User: An isoleucine lies among the acidic residues of one helix in my target, a RelE/ParE family toxin of a type II toxin-antitoxin system from Gammaproteobacteria. What suits such a surface?

Target: MGNQSTTIRITKTFDNTVDSAISHLALYTNEDDVIDRVIALINHFETHVLDNPYIYSRCIELTQLGVASVREFNYDGFRILYEVQKNRDDSLTIEVLLLLLQNQSIQNQLIEHCLLYK

Starting minibinder: DLFFLNLFVNNPTLTRLYFKRIKNGKVEPEVAEEFVKQVKEVAKKKDDKDFLEFIEKREKELEEKGLIKKQ

Folding the sequences together gives this model.
């Protein structure tokens, strides 16, 4: 089960968006509470996406831009964007791309985190 | 029910975040001890000396604060 099961790979862009989300929310509430919410988000994401990688819908915004491979997990006002990649040995890799707040524009976050941090 | 998941032991940014949660006293000592054990194993497998040193410093700090048991 362990080595032959689905694995999750965190991207550097995701790490940057986690830091940005914490810094943004910490302006309005206690940072420790923000950290607890993000930890709960990540626990919930990992548990559910490992159980069923394809259960969550494709991201509508990216699909309308021609990128249909990205799926969206929503929890507690957060959005996690990820892809499921089938490896050559038929195992699955989940590539975790971005953490967004529900009110954030995906286009602005892609510009800030994906184009400006080459 | 898992105490913590693979993301927190395999990714340095999330590892650092989880250490802050432990330092804030929000993790039971036995869960924190297992977390430190697993993240050390990951750091050793990757031969990441800087990360292992970071982990060992956090471990000592937590022991001194009584948030995990001393060995």
């Amino acid at each position: 089960m362990g080595n032959q099961s689905t694995t999750i790979r965190i991207t550097k862009t995701f790490d940057n968006t986690v830091d940005s989300a914490i810094s943004h929310l910490a302006l309005y509430t206690n940072e420790d509470d923000v950290i607890d919410r993000v930890i709960a988000l990540i626990n919930h994401f990992e548990t559910h996406v490992l159980d069923n990688p394809y259960i969550y819908s494709r991201c509508i915004e990216l699909t309308q831009l021609g990128v249909a491979s990205v799926r969206e997990f929503n929890y507690d006002g957060f959005r996690i964007l990820y892809e499921v990649q089938k490896n050559r040995d038929d195992s699955l890799t989940i590539e975790v791309l971005l953490l967004l707040l529900q009110n954030q524009s995906i286009q602005n976050q892609l510009i800030e985190h994906c184009l400006l941090y080459k | 029910d898992l105490f913590f998941l693979n993301l927190f032991v395999n990714n340095p940014t999330l590892t650092r975040l989880y250490f802050k949660r432990i330092k804030n006293g929000k993790v039971e000592p036995e869960v924190a001890e297992e977390f430190v054990k697993q993240v050390k194993e990951v750091a050793k497998k990757k031969d990441d000396k800087d990360f292992l040193e970071f982990i060992e410093k956090r471990e000592k700090e937590l022991e001194e604060k009584g948030l995990i048991k001393k060995q």

Model: That residue, target Ile39, offers an oily side chain amid negative charge. All structures and outcomes here come from computed models of the complex, not from measurements. Each trial is compared with the incumbent, the best design so far. Initially that is your 71-residue binder, which has no reliably predicted placement on the target.

User: I can only afford variants that improve binding. Does L5M with K20A qualify?

Model: It doesn't; predicted binding goes down. The binder's first helix gains a flexible methionine and its second loses a positive charge, but neither design docks reliably enough to show why this hurts.

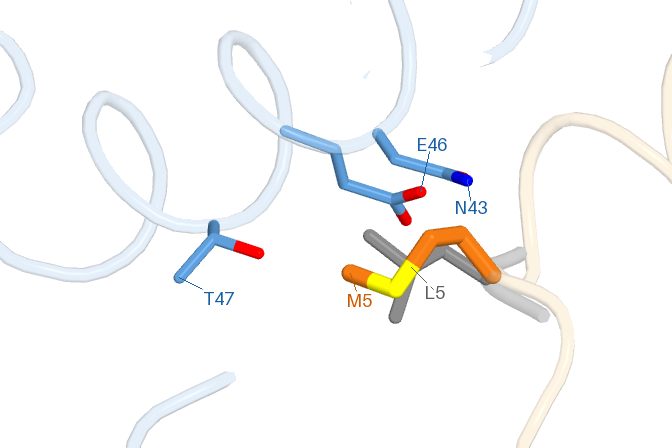
L5M with target Asn43, Glu46 and Thr47; the old side chain is gray, the new one orange and target residues blue. Here and below, any dashes link polar atoms that lie close in one sampled model; a bond that most other predictions lack is treated as absent in the text.

User: Do F4L, N10Q and R21Y make a better or a worse binder?

Model: A worse one, as modelled. The binder's opening loop loses a ring, an amide in its first helix lengthens, and its second helix trades a charge for a ring. Placement stays uncertain, so contacts offer no explanation.

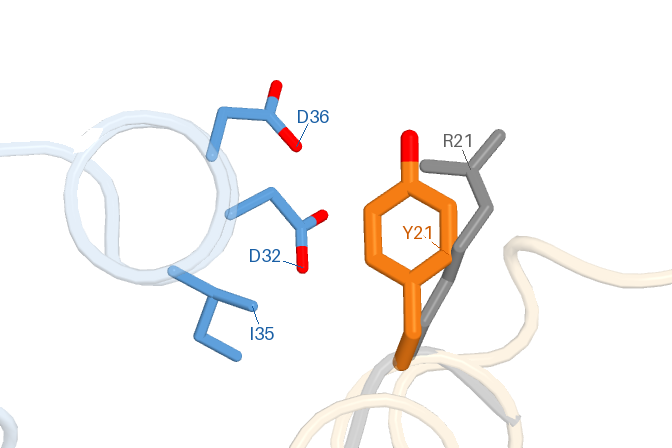
R21Y with target Asp32, Ile35 and Asp36, the old binder overlaid on the new pose.

User: If we make N10Q and T13G, do we lose affinity?

Model: No, predicted affinity is about the same. Removing a side chain from the second helix while lengthening the amide leaves the docking unresolved, and the incumbent stays.

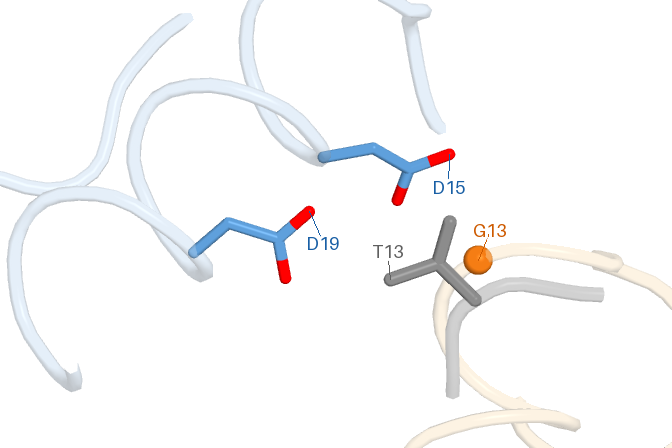
T13G with target Asp15 and Asp19.

User: Do F8I, Y18R and N24Q earn a place in my budget?

Model: They don't; computed binding falls. The first two helices each lose an aromatic ring, and the second gains a charge and a longer amide. There are no trustworthy contacts to interpret.

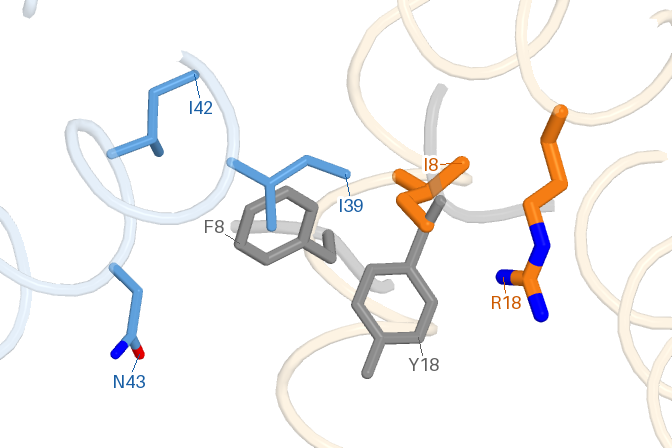
F8I and Y18R with target Ile39, Ile42 and Asn43.

User: Is the binder better or worse with T13G and R21Y?

Model: Worse, by prediction, and still without a settled position. T13G is tolerated alongside N10Q, so suspicion falls tentatively on replacing binder Arg21.

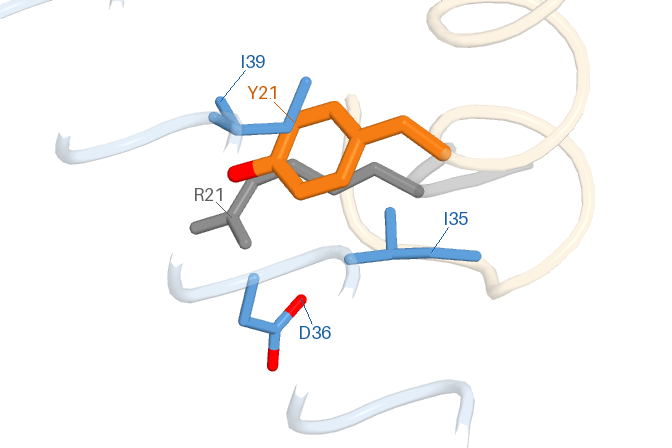
R21Y with target Ile35, Asp36 and Ile39.

User: Would L7Y and L17E cost us affinity?

Model: Yes, expected affinity falls. Leucines in the first and second helices become a bulky ring and an acid. Losing them could spoil an oily face, though the docking is too uncertain to tell.

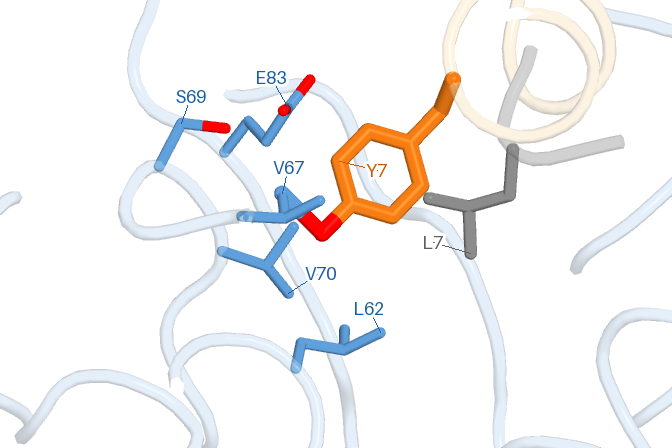
L7Y with target Leu62, Val67 and Val70, the old binder overlaid on the new pose.

User: Are L5H, F8L and R21W worth paying for?

Model: No; modelled binding goes down. The first helix takes a polar histidine and a smaller hydrophobe, the second a large indole. No dependable arrangement emerges to explain the loss.

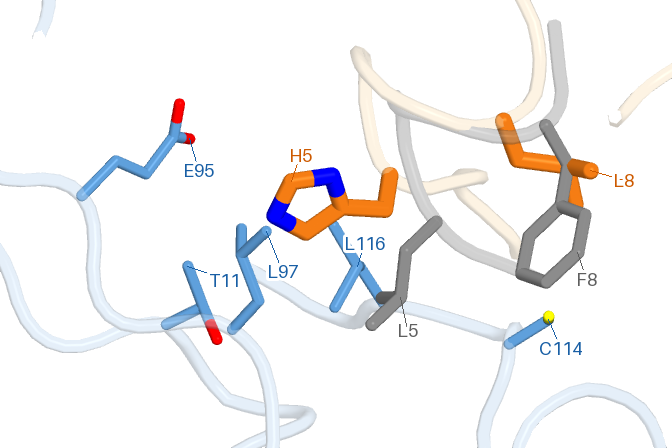
L5H and F8L with target Thr11, Glu95 and Leu97, the old binder overlaid on the new pose.

User: Which way do L2P, F4L and T13G move the binder?

Model: Toward better predicted binding, and all three carry forward. The binder now adopts a credible pose, its Leu4 grazing target Asn43 and its Gly13 grazing target Asp15. Binder Pro2 makes no lasting contact. Proline may restrain the opening loop while glycine lets the second helix approach, but this trial isolates neither effect.

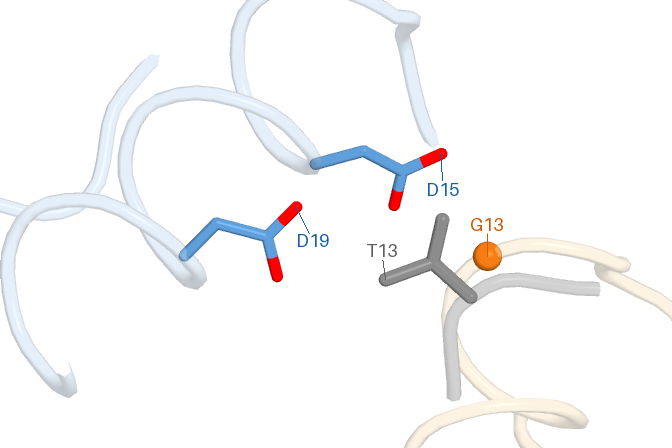
T13G with target Asp15 and Asp19.

User: If we add N11G and T15S, does affinity suffer?

Model: Yes, predicted affinity drops. In the incumbent, loop residue Asn11 rests against target Ile10, while the second helix's Thr15 has no steady partner. The variant's placement is uncertain, perhaps because glycine removes that packing and loosens the loop.

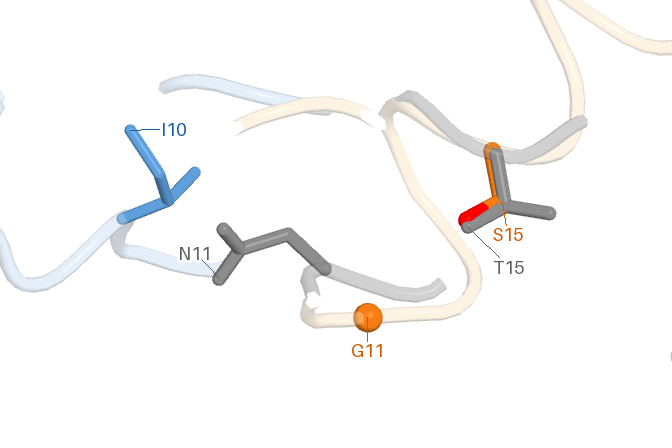
N11G and T15S with target Ile10.

User: Does L4Q with Y18E qualify for my budget?

Model: It doesn't; computed binding weakens. Binder Tyr18 lies against target Ile39, which Glu18 only brushes, and binder Gln4 loses leucine's light touch on target Asn43. An acid is probably a poor cover for isoleucine, though the two changes aren't separated.

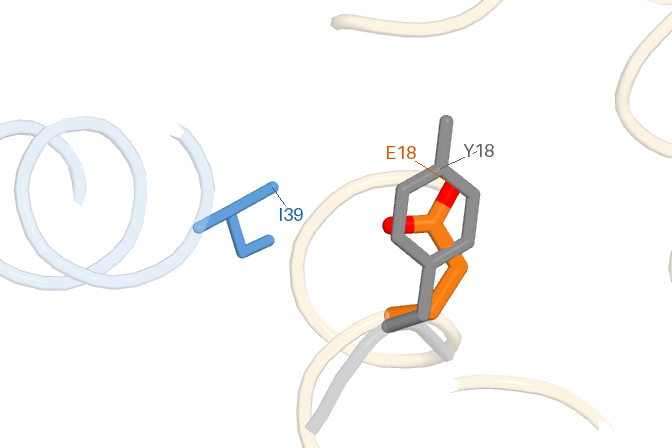
Y18E with target Ile39.

User: Better or worse with N6A and L7F?

Model: Far worse, as predicted. In the incumbent's first helix, Asn6 skims target Glu46, and Leu7 fits against target Ile8 and Glu46. The variant no longer docks convincingly. Phenylalanine may be too bulky there, or the lost amide may matter.

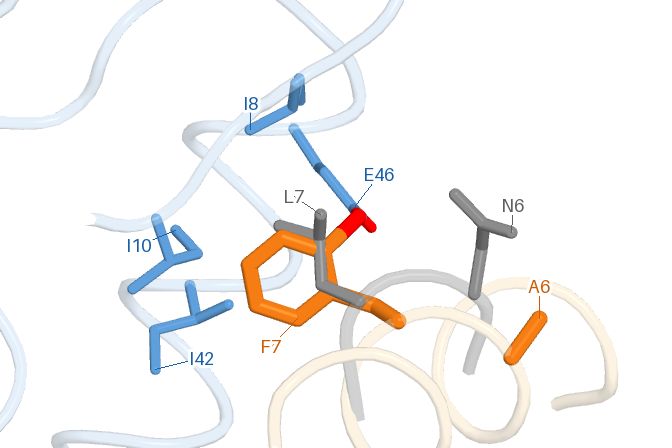
L7F and N6A with target Ile8, Ile10, Ile42 and Glu46.

User: Do we lose affinity with G13A, K20P and R21L?

Model: Yes, modelled affinity falls sharply. Binder Lys20 normally leans on target Ile35, while binder Arg21 forms a salt bridge with target Asp36 and covers Ile39. The variant has no reliable pose. It removes both charges, adds a methyl near target Asp15 and puts proline in a helix, any of which could hurt.

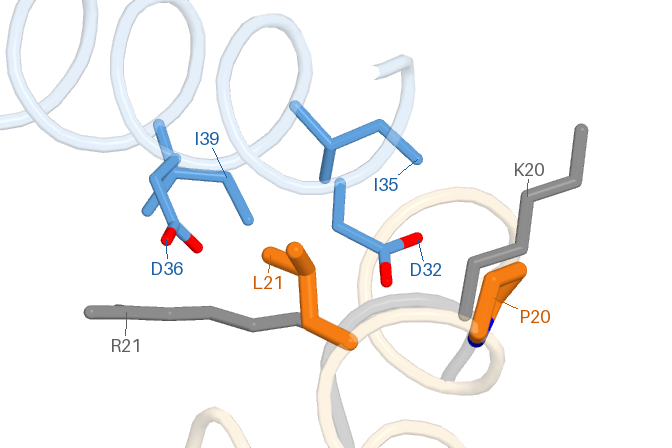
R21L and K20P with target Ile35, Asp36 and Ile39, the variant overlaid on the earlier pose.

User: Should I spend anything on G13I with R21Y?

Model: No; expected binding drops steeply, and the docking becomes doubtful. Isoleucine may crowd target Asp15 where glycine just fits, and tyrosine cannot reproduce arginine's salt bridge to target Asp36.

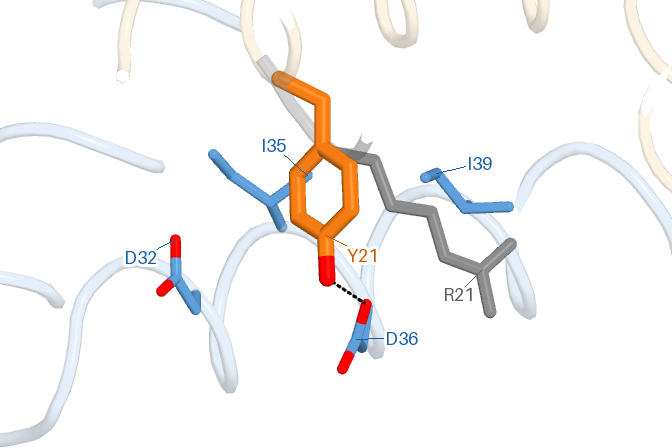
R21Y with target Asp32, Ile35, Asp36 and Ile39.

User: Do K46L and F51W give a better or a worse binder?

Model: A better one, by prediction, and it becomes the incumbent. These positions, in the third and fourth helices, make no steady target contact before or after. Elsewhere, binder Leu4 now settles against target Asn43. The larger hydrophobic surface may adjust the binder's own fold, but direct contacts at the changed positions don't explain the gain.

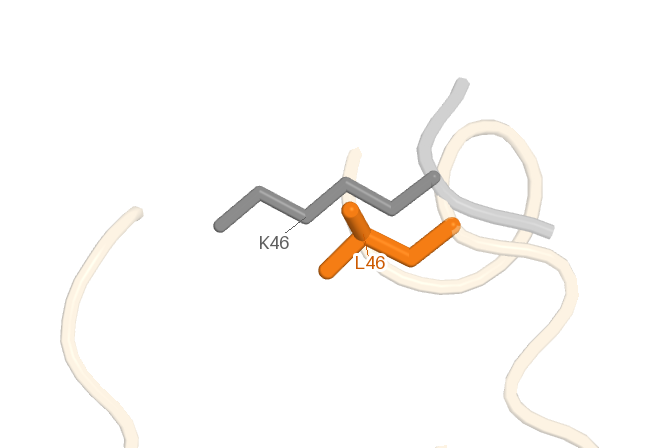
K46L, with no target residue near enough to draw.

User: Would we give up affinity with N10Q and R21Y?

Model: Yes, a great deal of predicted affinity, along with any clear placement. Binder Asn10 has no steady partner, whereas binder Arg21 engages target Asp36 and Ile39. Since N10Q is tolerated in the earlier pairing with T13G, losing arginine is the likelier cause.

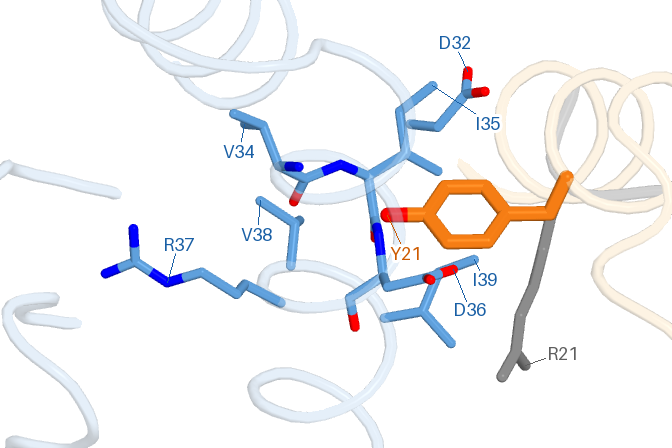
R21Y with target Ile35, Asp36 and Ile39, the variant overlaid on the earlier pose.

User: Does L4Q with N24Y meet my rule of funding only improvements?

Model: It does; predicted binding rises greatly, and both changes carry forward. Binder Gln4 keeps leucine's packing against target Asn43 and adds hydrogen bonds to that residue's backbone and to target Thr47. In the second helix, Asn24 touches and hydrogen-bonds to target Asp32; its replacement, Tyr24, bonds to target Glu31 instead and spreads across Glu31, Asp32 and Ile35.

Nearby, binder Lys20 gains a salt bridge to target Glu31, binder Arg21 reaches target Ile35, and binder Lys26 meets target Asp32. Both new side chains plausibly help by combining packing with hydrogen bonding. Neither earns sole credit, and L4Q makes no such bonds when paired with Y18E.

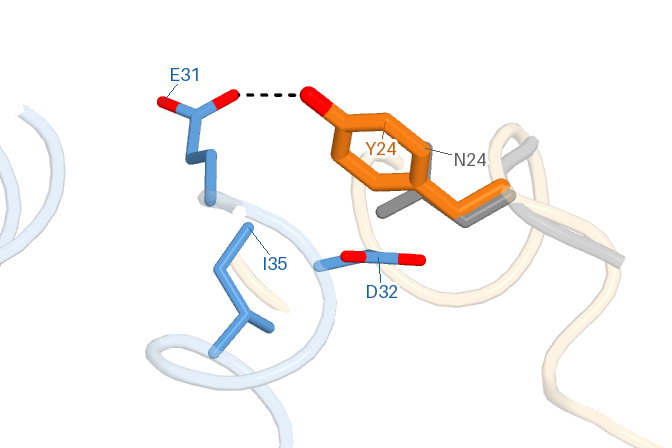
N24Y with target Glu31, Asp32 and Ile35.

User: Is it a better or a worse binder with F8E and L17F?

Model: Much worse, as computed. Binder Phe8 covers target Ile39 and Ile42, and binder Leu17 nestles among target Ile22, Ile35 and Ile39. The variant loses its defined pose, plausibly because it puts a charge on an oily patch and a ring into a leucine-sized space.

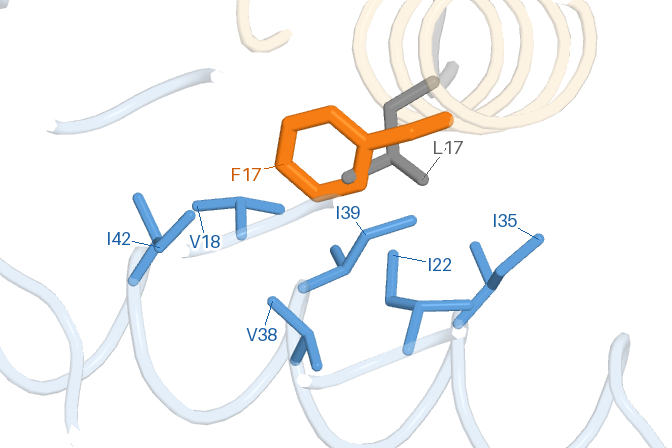
L17F with target Ile22, Ile35 and Ile39.

User: Which design is best overall, and what does this target want?

Model: The best carries L2P, F4Q (by way of leucine), T13G, N24Y, K46L and F51W. It has a confidently modelled interface and is predicted to bind far better than the start.

Its sequence: DPFQLNLFVNNPGLTRLYFKRIKYGKVEPEVAEEFVKQVKEVAKKLDDKDWLEFIEKREKELEEKGLIKKQ

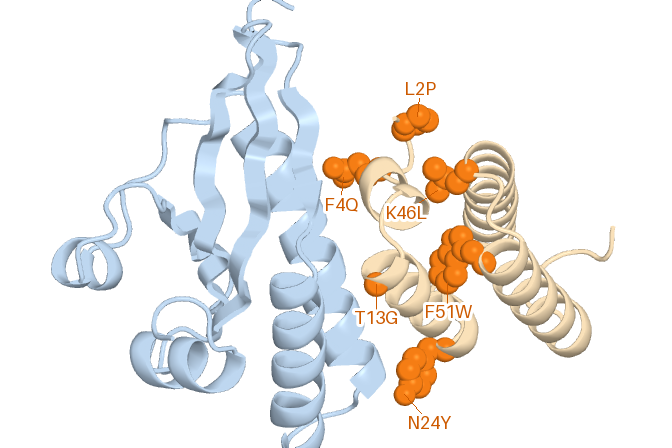
The whole final complex, with the target pale blue, the binder pale orange and side chains that differ from the start as orange spheres.

The predictions favor a hydrophobic face, made of binder Leu7, Phe8, Leu14, Leu17 and Tyr18, over target Ile8, Ile10, Ile22, Ile35, Ile39 and Ile42, with binder Asn11 at its edge. Beside it they favor long, positive side chains: binder Lys20 for target Glu31, binder Arg21 for target Asp36, and binder Lys26 for target Asp32, Asp33 and Asp36. At the two ends, binder Gln4 and Tyr24 both pack and hydrogen-bond, while binder Gly13 leaves room near target Asp15.

They disfavor variants with acids or bulkier rings on the hydrophobic face, larger residues at binder position 13, proline in the second helix, or a replacement for binder Arg21. Because every trial combines changes, these preferences for individual positions remain inferences.